# Designing a minibinder against the phosphatase NudJ

The target was NudJ, a phosphatase from an unclassified member of the Porticoccaceae; the sequence used may represent a single domain.

Target sequence: MENLVPDKIHLTVATVVRRHDEYLMVRETVDGKEVINQPAGHVEVGEDVLDAAVRETLEETAWDVKITGFIGFSNAKSPTSGITYYRLVFLAEPLHFNNDAELDSDINCAEWMTLDQIRDPSNVPRSDMVYKAIDDYLSGHIFPLEIFHNGL

The site on the target combined strand residues, including I9, L11, F70, F73, Y86 and L88, with the N-terminal loop, the stretch from G46 to V49, and a C-terminal loop running from F143 to H149. The binder was a helical protein of 70 residues, initially without a reliable placement on the target.

Starting binder: HEKEIDPEALAAFLQLFEPFLEEFMERGVSEEAIREFLEEFAKRNFPDEVYRQMLEYFEERFRELREERQ

In silico complex, binder last:
Amino acid sequence: MENLVPDKIHLTVATVVRRHDEYLMVRETVDGKEVINQPAGHVEVGEDVLDAAVRETLEETAWDVKITGFIGFSNAKSPTSGITYYRLVFLAEPLHFNNDAELDSDINCAEWMTLDQIRDPSNVPRSDMVYKAIDDYLSGHIFPLEIFHNGL
Amino acid sequence: HEKEIDPEALAAFLQLFEPFLEEFMERGVSEEAIREFLEEFAKRNFPDEVYRQMLEYFEERFRELREERQ
Repeated sequence: MENLVPDKIHLTVATVVRRHDEYLMVRETVDGKEVINQPAGHVEVGEDVLDAAVRETLEETAWDVKITGFIGFSNAKSPTSGITYYRLVFLAEPLHFNNDAELDSDINCAEWMTLDQIRDPSNVPRSDMVYKAIDDYLSGHIFPLEIFHNGL
Repeated sequence: HEKEIDPEALAAFLQLFEPFLEEFMERGVSEEAIREFLEEFAKRNFPDEVYRQMLEYFEERFRELREERQ
């Protein structure tokens, strides 16, 4: 696990991938419980954050995506470890579904979900950051990608 | 770099870091450690203009926060 500064900071990326009225979500098992999340994961050493966002989405959902905007930062502190996770949230559009892609072993499946499904109590979010990403997208300004070095 | 960034969008982007800066200061993260993070992270991910402005923003906020604590 990579720590940038200080040793206990964990930088991650996530994508809000929208198609019509649906969002690409993953189901994963954490501590024996199934939860939903956006495609998300840690930025690797030396990795550009836009590349990390595309890579994690492909690895977790088998979708190639194009990053189209930046939604914002979020953070959450683990109540048990005290580790703070910082998440860069990007807006993306789906390009291609790859039948041959190998999913991360911790991902049960990926599926397209409406807001009503995401907010349904039967779908437990991995953390409050899942809802914050959607809320930020719906109510926040989409920042131009030119802020990032590899933005178009 | 040849592309221009809307100054208002850049200003709004930099303000997204304010809560993180406040949290870092509360956790006792040194200004030196924060600069080290920004140098590695920002140089990799942002054009020189954005990187420079991000550093200036953080330095000014450190100065302001130190003054508030007096």

All structures and outcomes here were computed, with each replacement judged from a predicted complex rather than measured. Every candidate was built from, and compared with, the best design so far, called the reference. Replacements, always in the binder, were kept only when the candidate surpassed it.

## 1. F17M

Carrying F17M, the binder was predicted to bind worse than the reference. An aromatic ring in helix 1 gave way to a flexible chain, but neither version docked convincingly, so contacts could not explain the result.

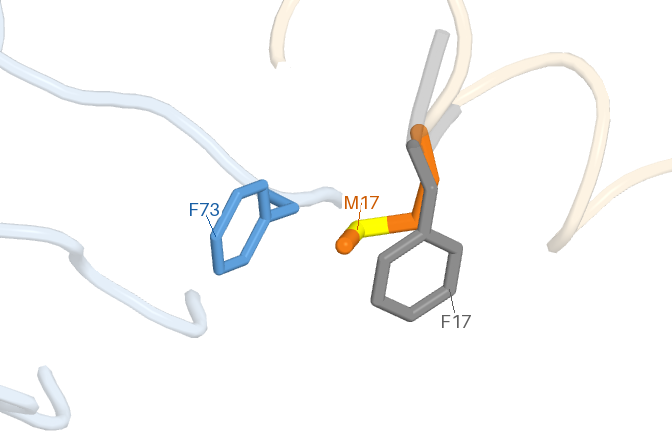
Binder replacement F17M near target F73, with the old side chain gray, the new one orange and target residues blue. The close-ups each come from a single predicted structure, whose polar contacts are dashed; the text goes by what most predictions agree on, which may be fewer bonds.

## 2. F13V and F46L

F13V with F46L weakened predicted binding. Both traded phenylalanine for a smaller hydrophobic residue, in helix 1 and a loop respectively. With the placement still uncertain, neither could be singled out, and the starting design remained the reference.

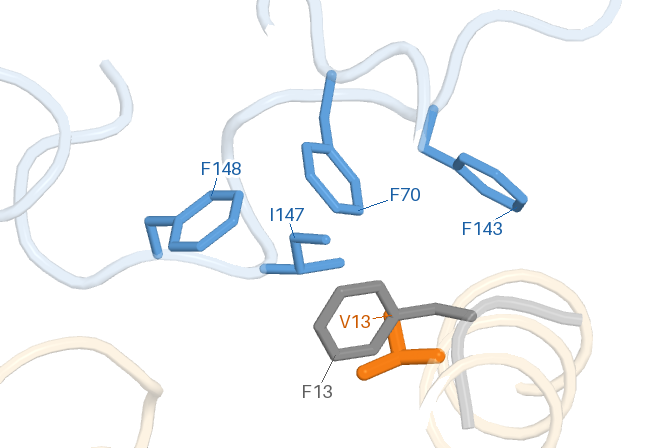
F13V with target F70, F143, I147 and F148.

## 3. R27E

R27E rendered the binder more potent at binding the target in the prediction, and a defined pose emerged. The new glutamate in helix 1 only grazed target K77. Reversing the charge may have relieved repulsion from nearby target lysines, although so light a contact left that uncertain. This candidate became the reference.

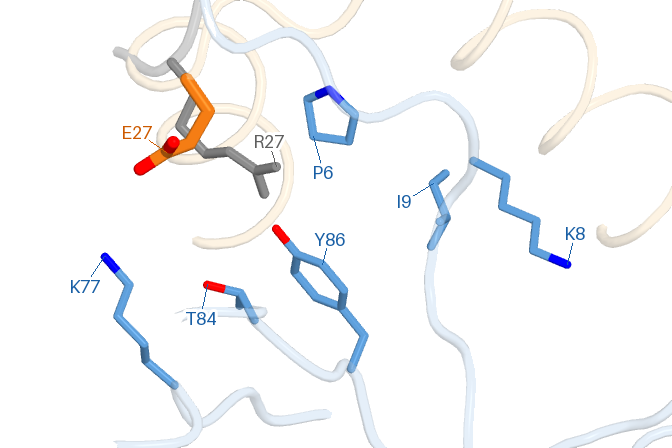
R27E with target P6, K8, I9, K77, T84 and Y86.

## 4. A12V

Carrying A12V, the binder was expected to bind far worse than the reference. The alanine in helix 1 had rested against target F143; with valine, no reliable pose remained. A branched side chain may have unsettled this particular arrangement, and alanine stayed.

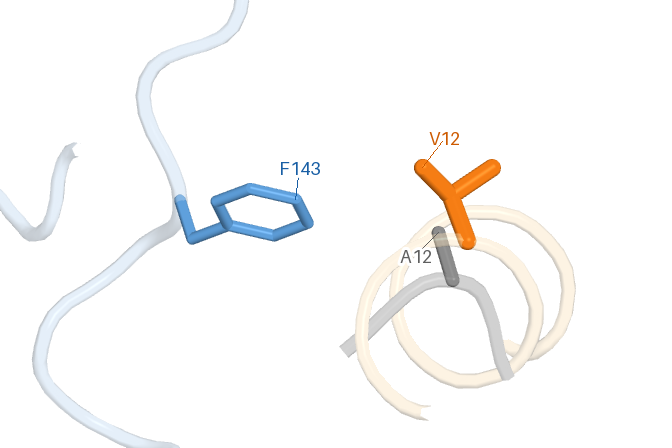
A12V beside target F143.

## 5. I5V and E23D

I5V with E23D improved predicted binding. In the binder's opening loop, valine kept isoleucine's contacts with target E146 and I147. In helix 1, E23 had leaned on target Y86, whereas D23 also touched target I9 and hydrogen-bonded to Y86. The shorter acid plausibly sat at a better distance from the tyrosine, but its contribution was not isolated. Both replacements entered the reference.

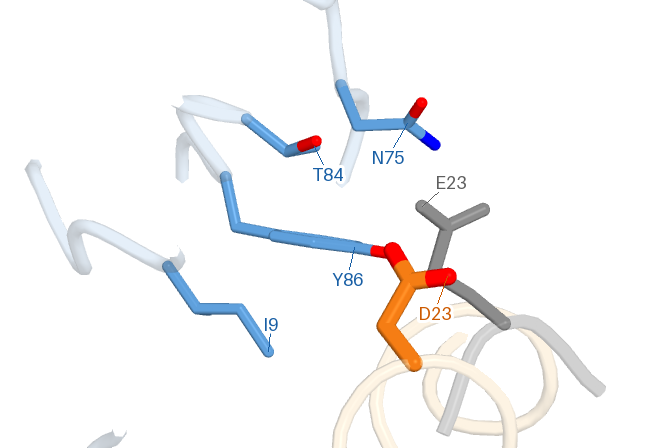
E23D with target I9, N75, T84 and Y86.

## 6. E8G and R44I

E8G with R44I rendered the binder less potent in the prediction. Position 8, in helix 1, had no consistent target contact either way. In helix 2, R44 had touched target G46 and D48 and hydrogen-bonded to the G46 backbone; isoleucine, whose side chain cannot donate such a bond, merely touched G46. Binder L16 and V50 also lost contacts. The arginine seemed the likelier loss, though glycine can destabilize a helix. Neither replacement was kept.

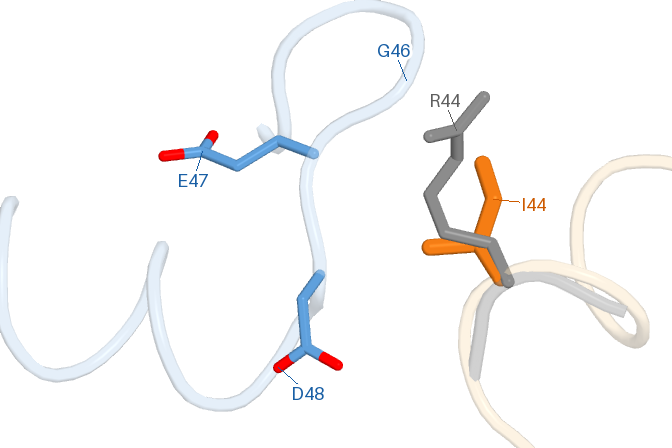
R44I with target G46, E47 and D48.

## 7. F20L

Carrying F20L, the binder was predicted to bind better than the reference. Phenylalanine in helix 1 had lain against target I9, F73 and Y86. Leucine kept the two aromatic partners, exchanged I9 for target L11, and hydrogen-bonded to Y86 through its backbone. The smaller side chain probably let the helix settle more closely onto the strands. It was carried forward.

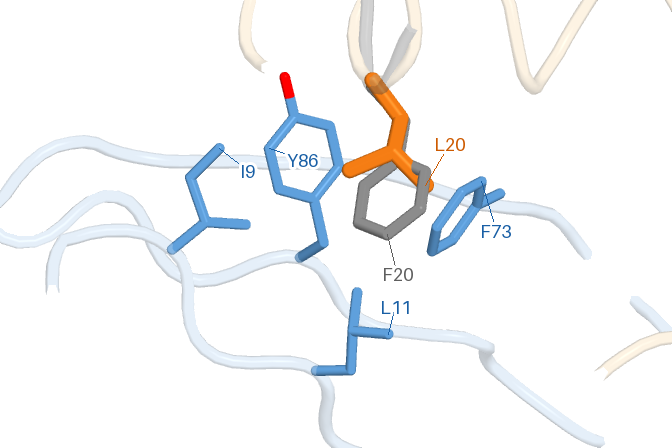
F20L with target I9, L11, F73 and Y86.

## 8. P19L and P47K

P19L with P47K improved modelled binding. In helix 1, L19 retained proline's packing and backbone hydrogen bond with target Y86 and added target F73. Loop residue P47 had rested on target I147, F148 and H149; K47 instead touched target E146, hydrogen-bonded to its backbone, and formed a backbone-to-backbone bond with I147.

The binder's N-terminal region also shifted, losing some contacts while its K3 gained a salt bridge to target E146. Proline lacks an amide hydrogen, so removing it could have helped both helix and loop. The pair joined the reference, their separate effects unknown.

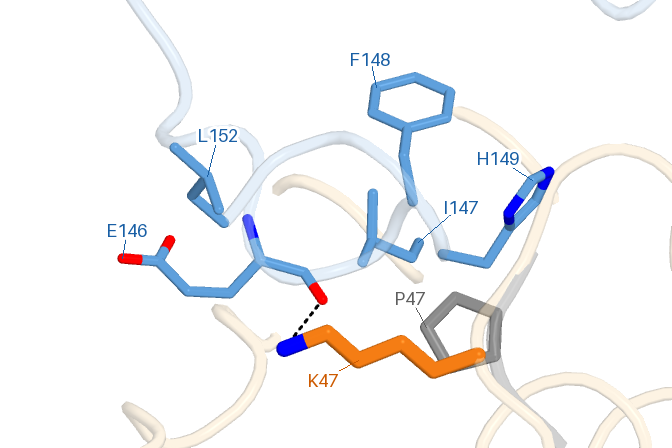
P47K with target E146, I147, F148, H149 and L152.

## 9. E67A

E67A rendered the binder neither more nor less potent in the prediction and was not kept. This helix 3 position made no persistent target contact with either residue. The salt bridge from binder K3 to target E146 disappeared without evident cost, suggesting that it was dispensable.

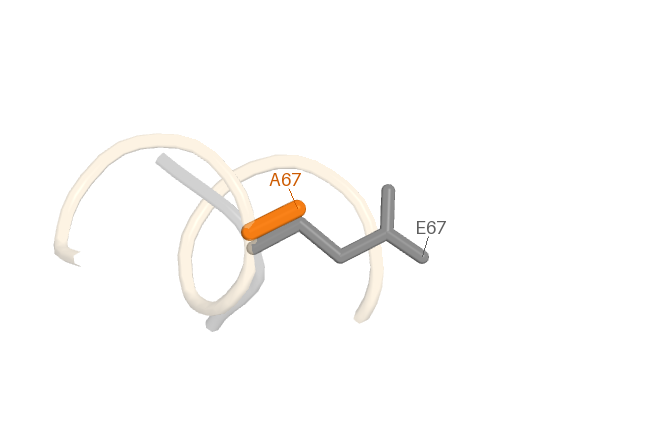
E67A, with no target residue close enough to be drawn.

## 10. Q15R and E36Q

Carrying Q15R and E36Q, the binder was predicted to bind much like the reference, which stood. Arginine in helix 1 touched target F73 as glutamine had. In helix 2, Q36 kept target L4 but lost target M1, and binder K3 released target E146. These contacts appeared to tolerate changes of charge.

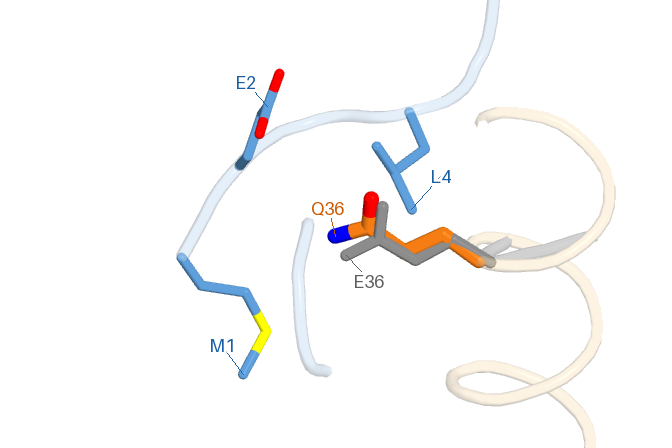
E36Q with target M1, E2 and L4.

## 11. F13L

F13L weakened predicted binding. From helix 1, phenylalanine had nestled against target F70, L88 and F148, whereas leucine only brushed target I147. Neighboring contacts rearranged, with binder V5 and L10 losing I147 and binder A9 gaining it. Leucine was apparently too small to span the hydrophobic patch, so F13 stayed.

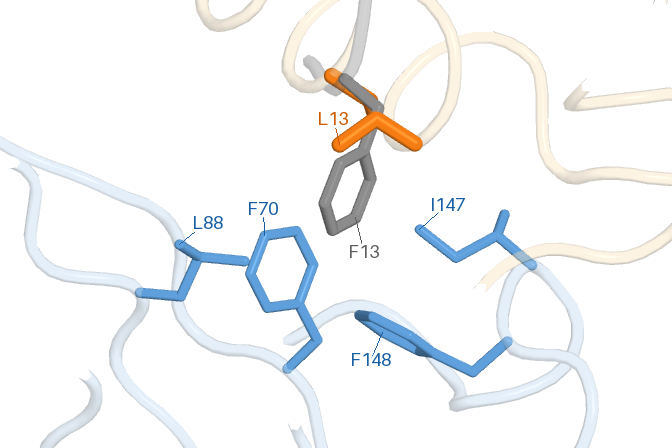
F13L with target F70, L88, I147 and F148.

## 12. F13L and Q15R

F13L with Q15R rendered the binder less potent in the model. L13 now packed against target I147 but again missed the ring's former partners, while R15 kept target F73. Since F13L alone had also fared worse, it probably accounted for the decline. Both were discarded.

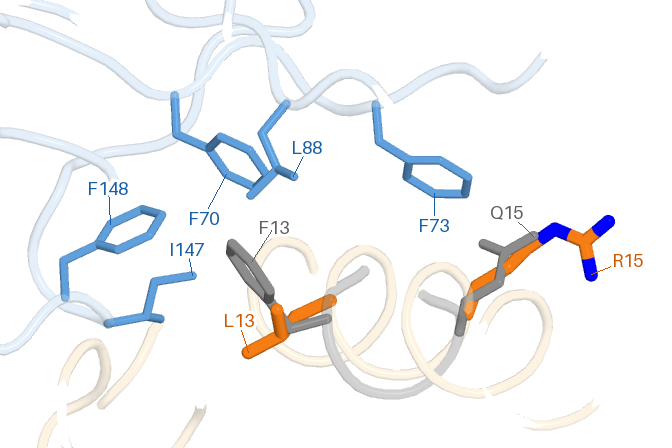
F13L and Q15R with target F70, F73, L88, I147 and F148.

## 13. H1S and Y57F

Carrying H1S and Y57F, the binder was expected to bind like the reference. Neither the N-terminal residue nor position 57 in helix 3 engaged the target consistently, before or after, which fitted the unchanged outcome. Neither was retained.

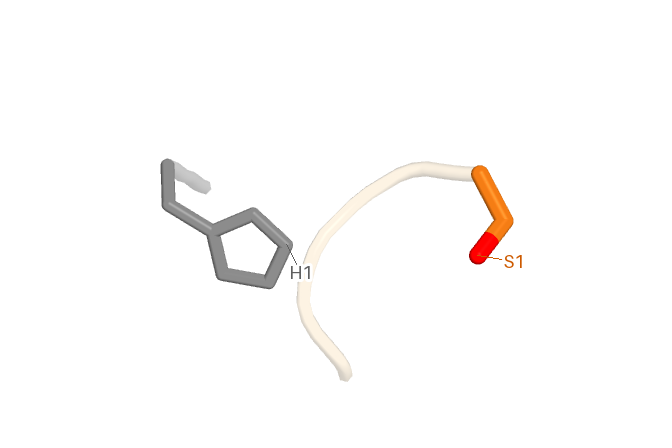
H1S, with the old binder laid onto the new pose and no target residue close enough to be drawn.

## 14. A12V and F24M

A12V with F24M had essentially no effect on predicted binding. In helix 1, valine packed against target F70, F73 and F143, which alanine had only skimmed. M24 preserved phenylalanine's contacts with target P6 and I9 but lost target V5. A gain might have offset a loss, or both might have been neutral. The reference stood.

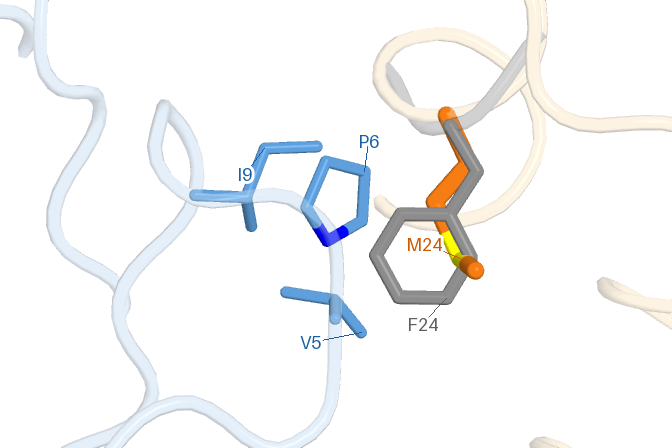
F24M with target V5, P6 and I9.

## 15. E8G

E8G rendered the binder neither more nor less potent in the prediction and was dropped. Glutamate now lay against target F143, and glycine scarcely reached it, so that contact seemed to matter little. This pointed toward R44I as the liability in candidate 6, although the reference had since changed.

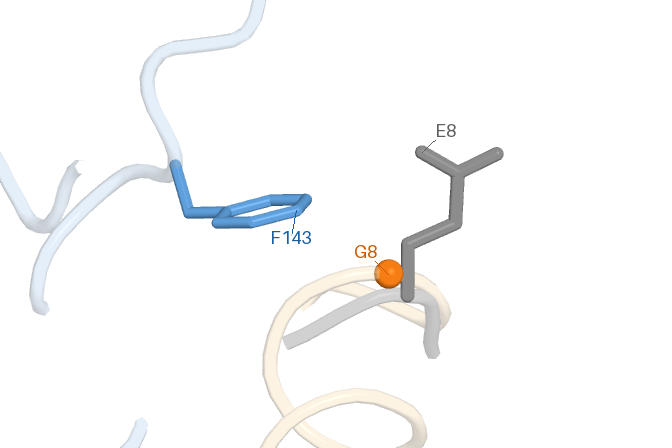
E8G beside target F143.

## 16. K3R and F41Y

Carrying K3R and F41Y, the binder was predicted to bind far worse than the reference. Loop residue R3 lost lysine's salt bridge to target E146. In helix 2, F41 had packed against target L11 and V49; tyrosine touched target L4 instead, and binder F13 lost target L88 and F148.

Because the salt bridge had vanished harmlessly before, the likelier cause was a polar hydroxyl that fitted poorly among hydrophobic side chains. That remained an inference, and both replacements were rejected.

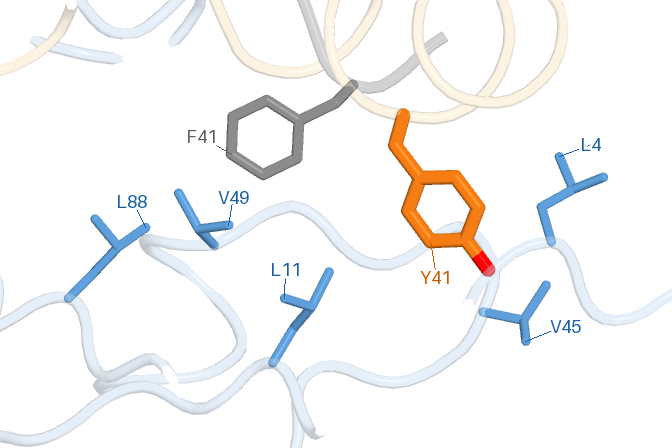
F41Y with target L4, L11, V45, V49 and L88.

## 17. A12V

A12V left predicted binding about the same and was not adopted. Valine again made fuller contact with target F70, F73 and F143, while binder F41 lost target L11 and binder L20 and F37 gained it. The contrast with candidate 4 suggested that tolerance for valine depended on the surrounding interface. It also implied that F24M had been roughly neutral.

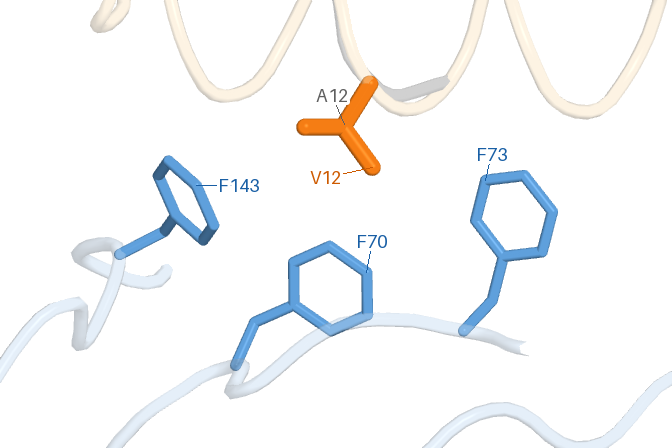
A12V with target F70, F73 and F143.

## 18. L20F and F24Y

L20F with F24Y rendered the binder far less potent in the prediction. F20 touched target I9 as well as Y86, but Y24 lost phenylalanine's hold on target V5, P6 and I9. Binder L19 also lost its hydrogen bond to target Y86. L20F reversed an earlier gain, and the hydroxyl at 24 may have been unwelcome on a nonpolar surface that had accepted methionine. Either could have contributed, and neither was kept.

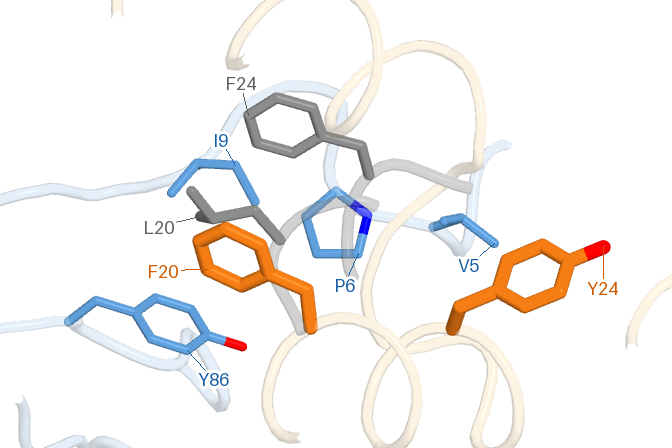
L20F and F24Y with target V5, P6, I9 and Y86.

## 19. V29L

Carrying V29L, the binder was predicted to bind like the reference. Both residues at this loop position rested on target P6, and the longer leucine found no new partner. Binder F13 lost target L88 without a clear penalty. Valine stayed.

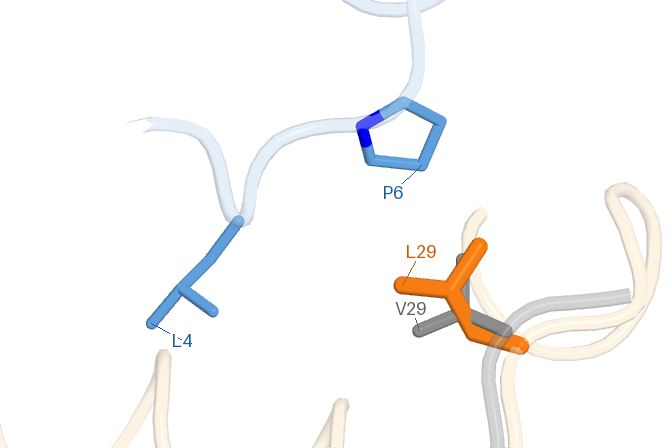
V29L with target L4 and P6.

## The final design and what the target favored

The best design was candidate 8, carrying I5V, P19L, F20L, E23D, R27E and P47K. It was predicted to bind far better than the start, with a confidently modelled interface.

Final binder: HEKEVDPEALAAFLQLFELLLEDFMEEGVSEEAIREFLEEFAKRNFKDEVYRQMLEYFEERFRELREERQ

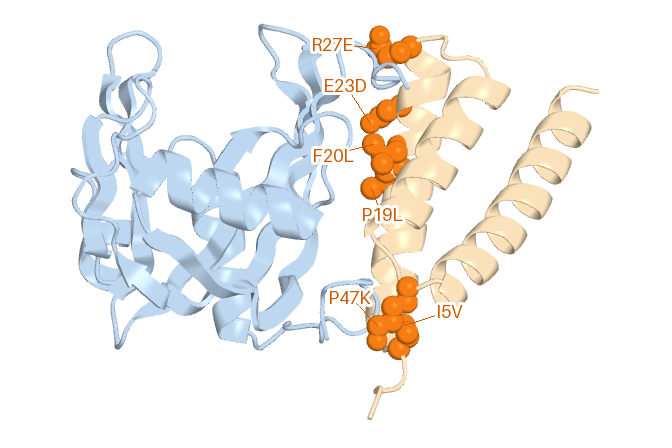
The final complex, with the target pale blue, the binder pale orange and side chains that differ from the start as orange spheres.

The predictions favored a hydrophobic face on binder helix 1. Position 13 preferred phenylalanine against target F70, L88 and F148, and position 20 preferred leucine beside target Y86. Binder L16 and L19 covered target F73 and Y86. Binder position 24 accepted phenylalanine or methionine against target P6 and I9, while F41 in helix 2 covered target L11 and V49.

Around this core, the favored design placed polar groups: a short acid at binder position 23 bonding to target Y86, glutamate rather than arginine at 27 near target K8, and arginine at 44 reaching the target G46 backbone. Binder N45 and K47 made backbone hydrogen bonds with target H149 and I147 respectively. The evidence for positions 19, 23, 44 and 47 came only from paired replacements.

Changes in helix 3 away from the target, or extra bulk at binder positions 12 and 29, brought no predicted gain. The predictions argued most directly against shrinking binder F13 or restoring arginine at 27. With less certainty, they also disfavored a hydrophobic residue at 44 and tyrosine at 24 or 41, where the target offered mainly nonpolar partners.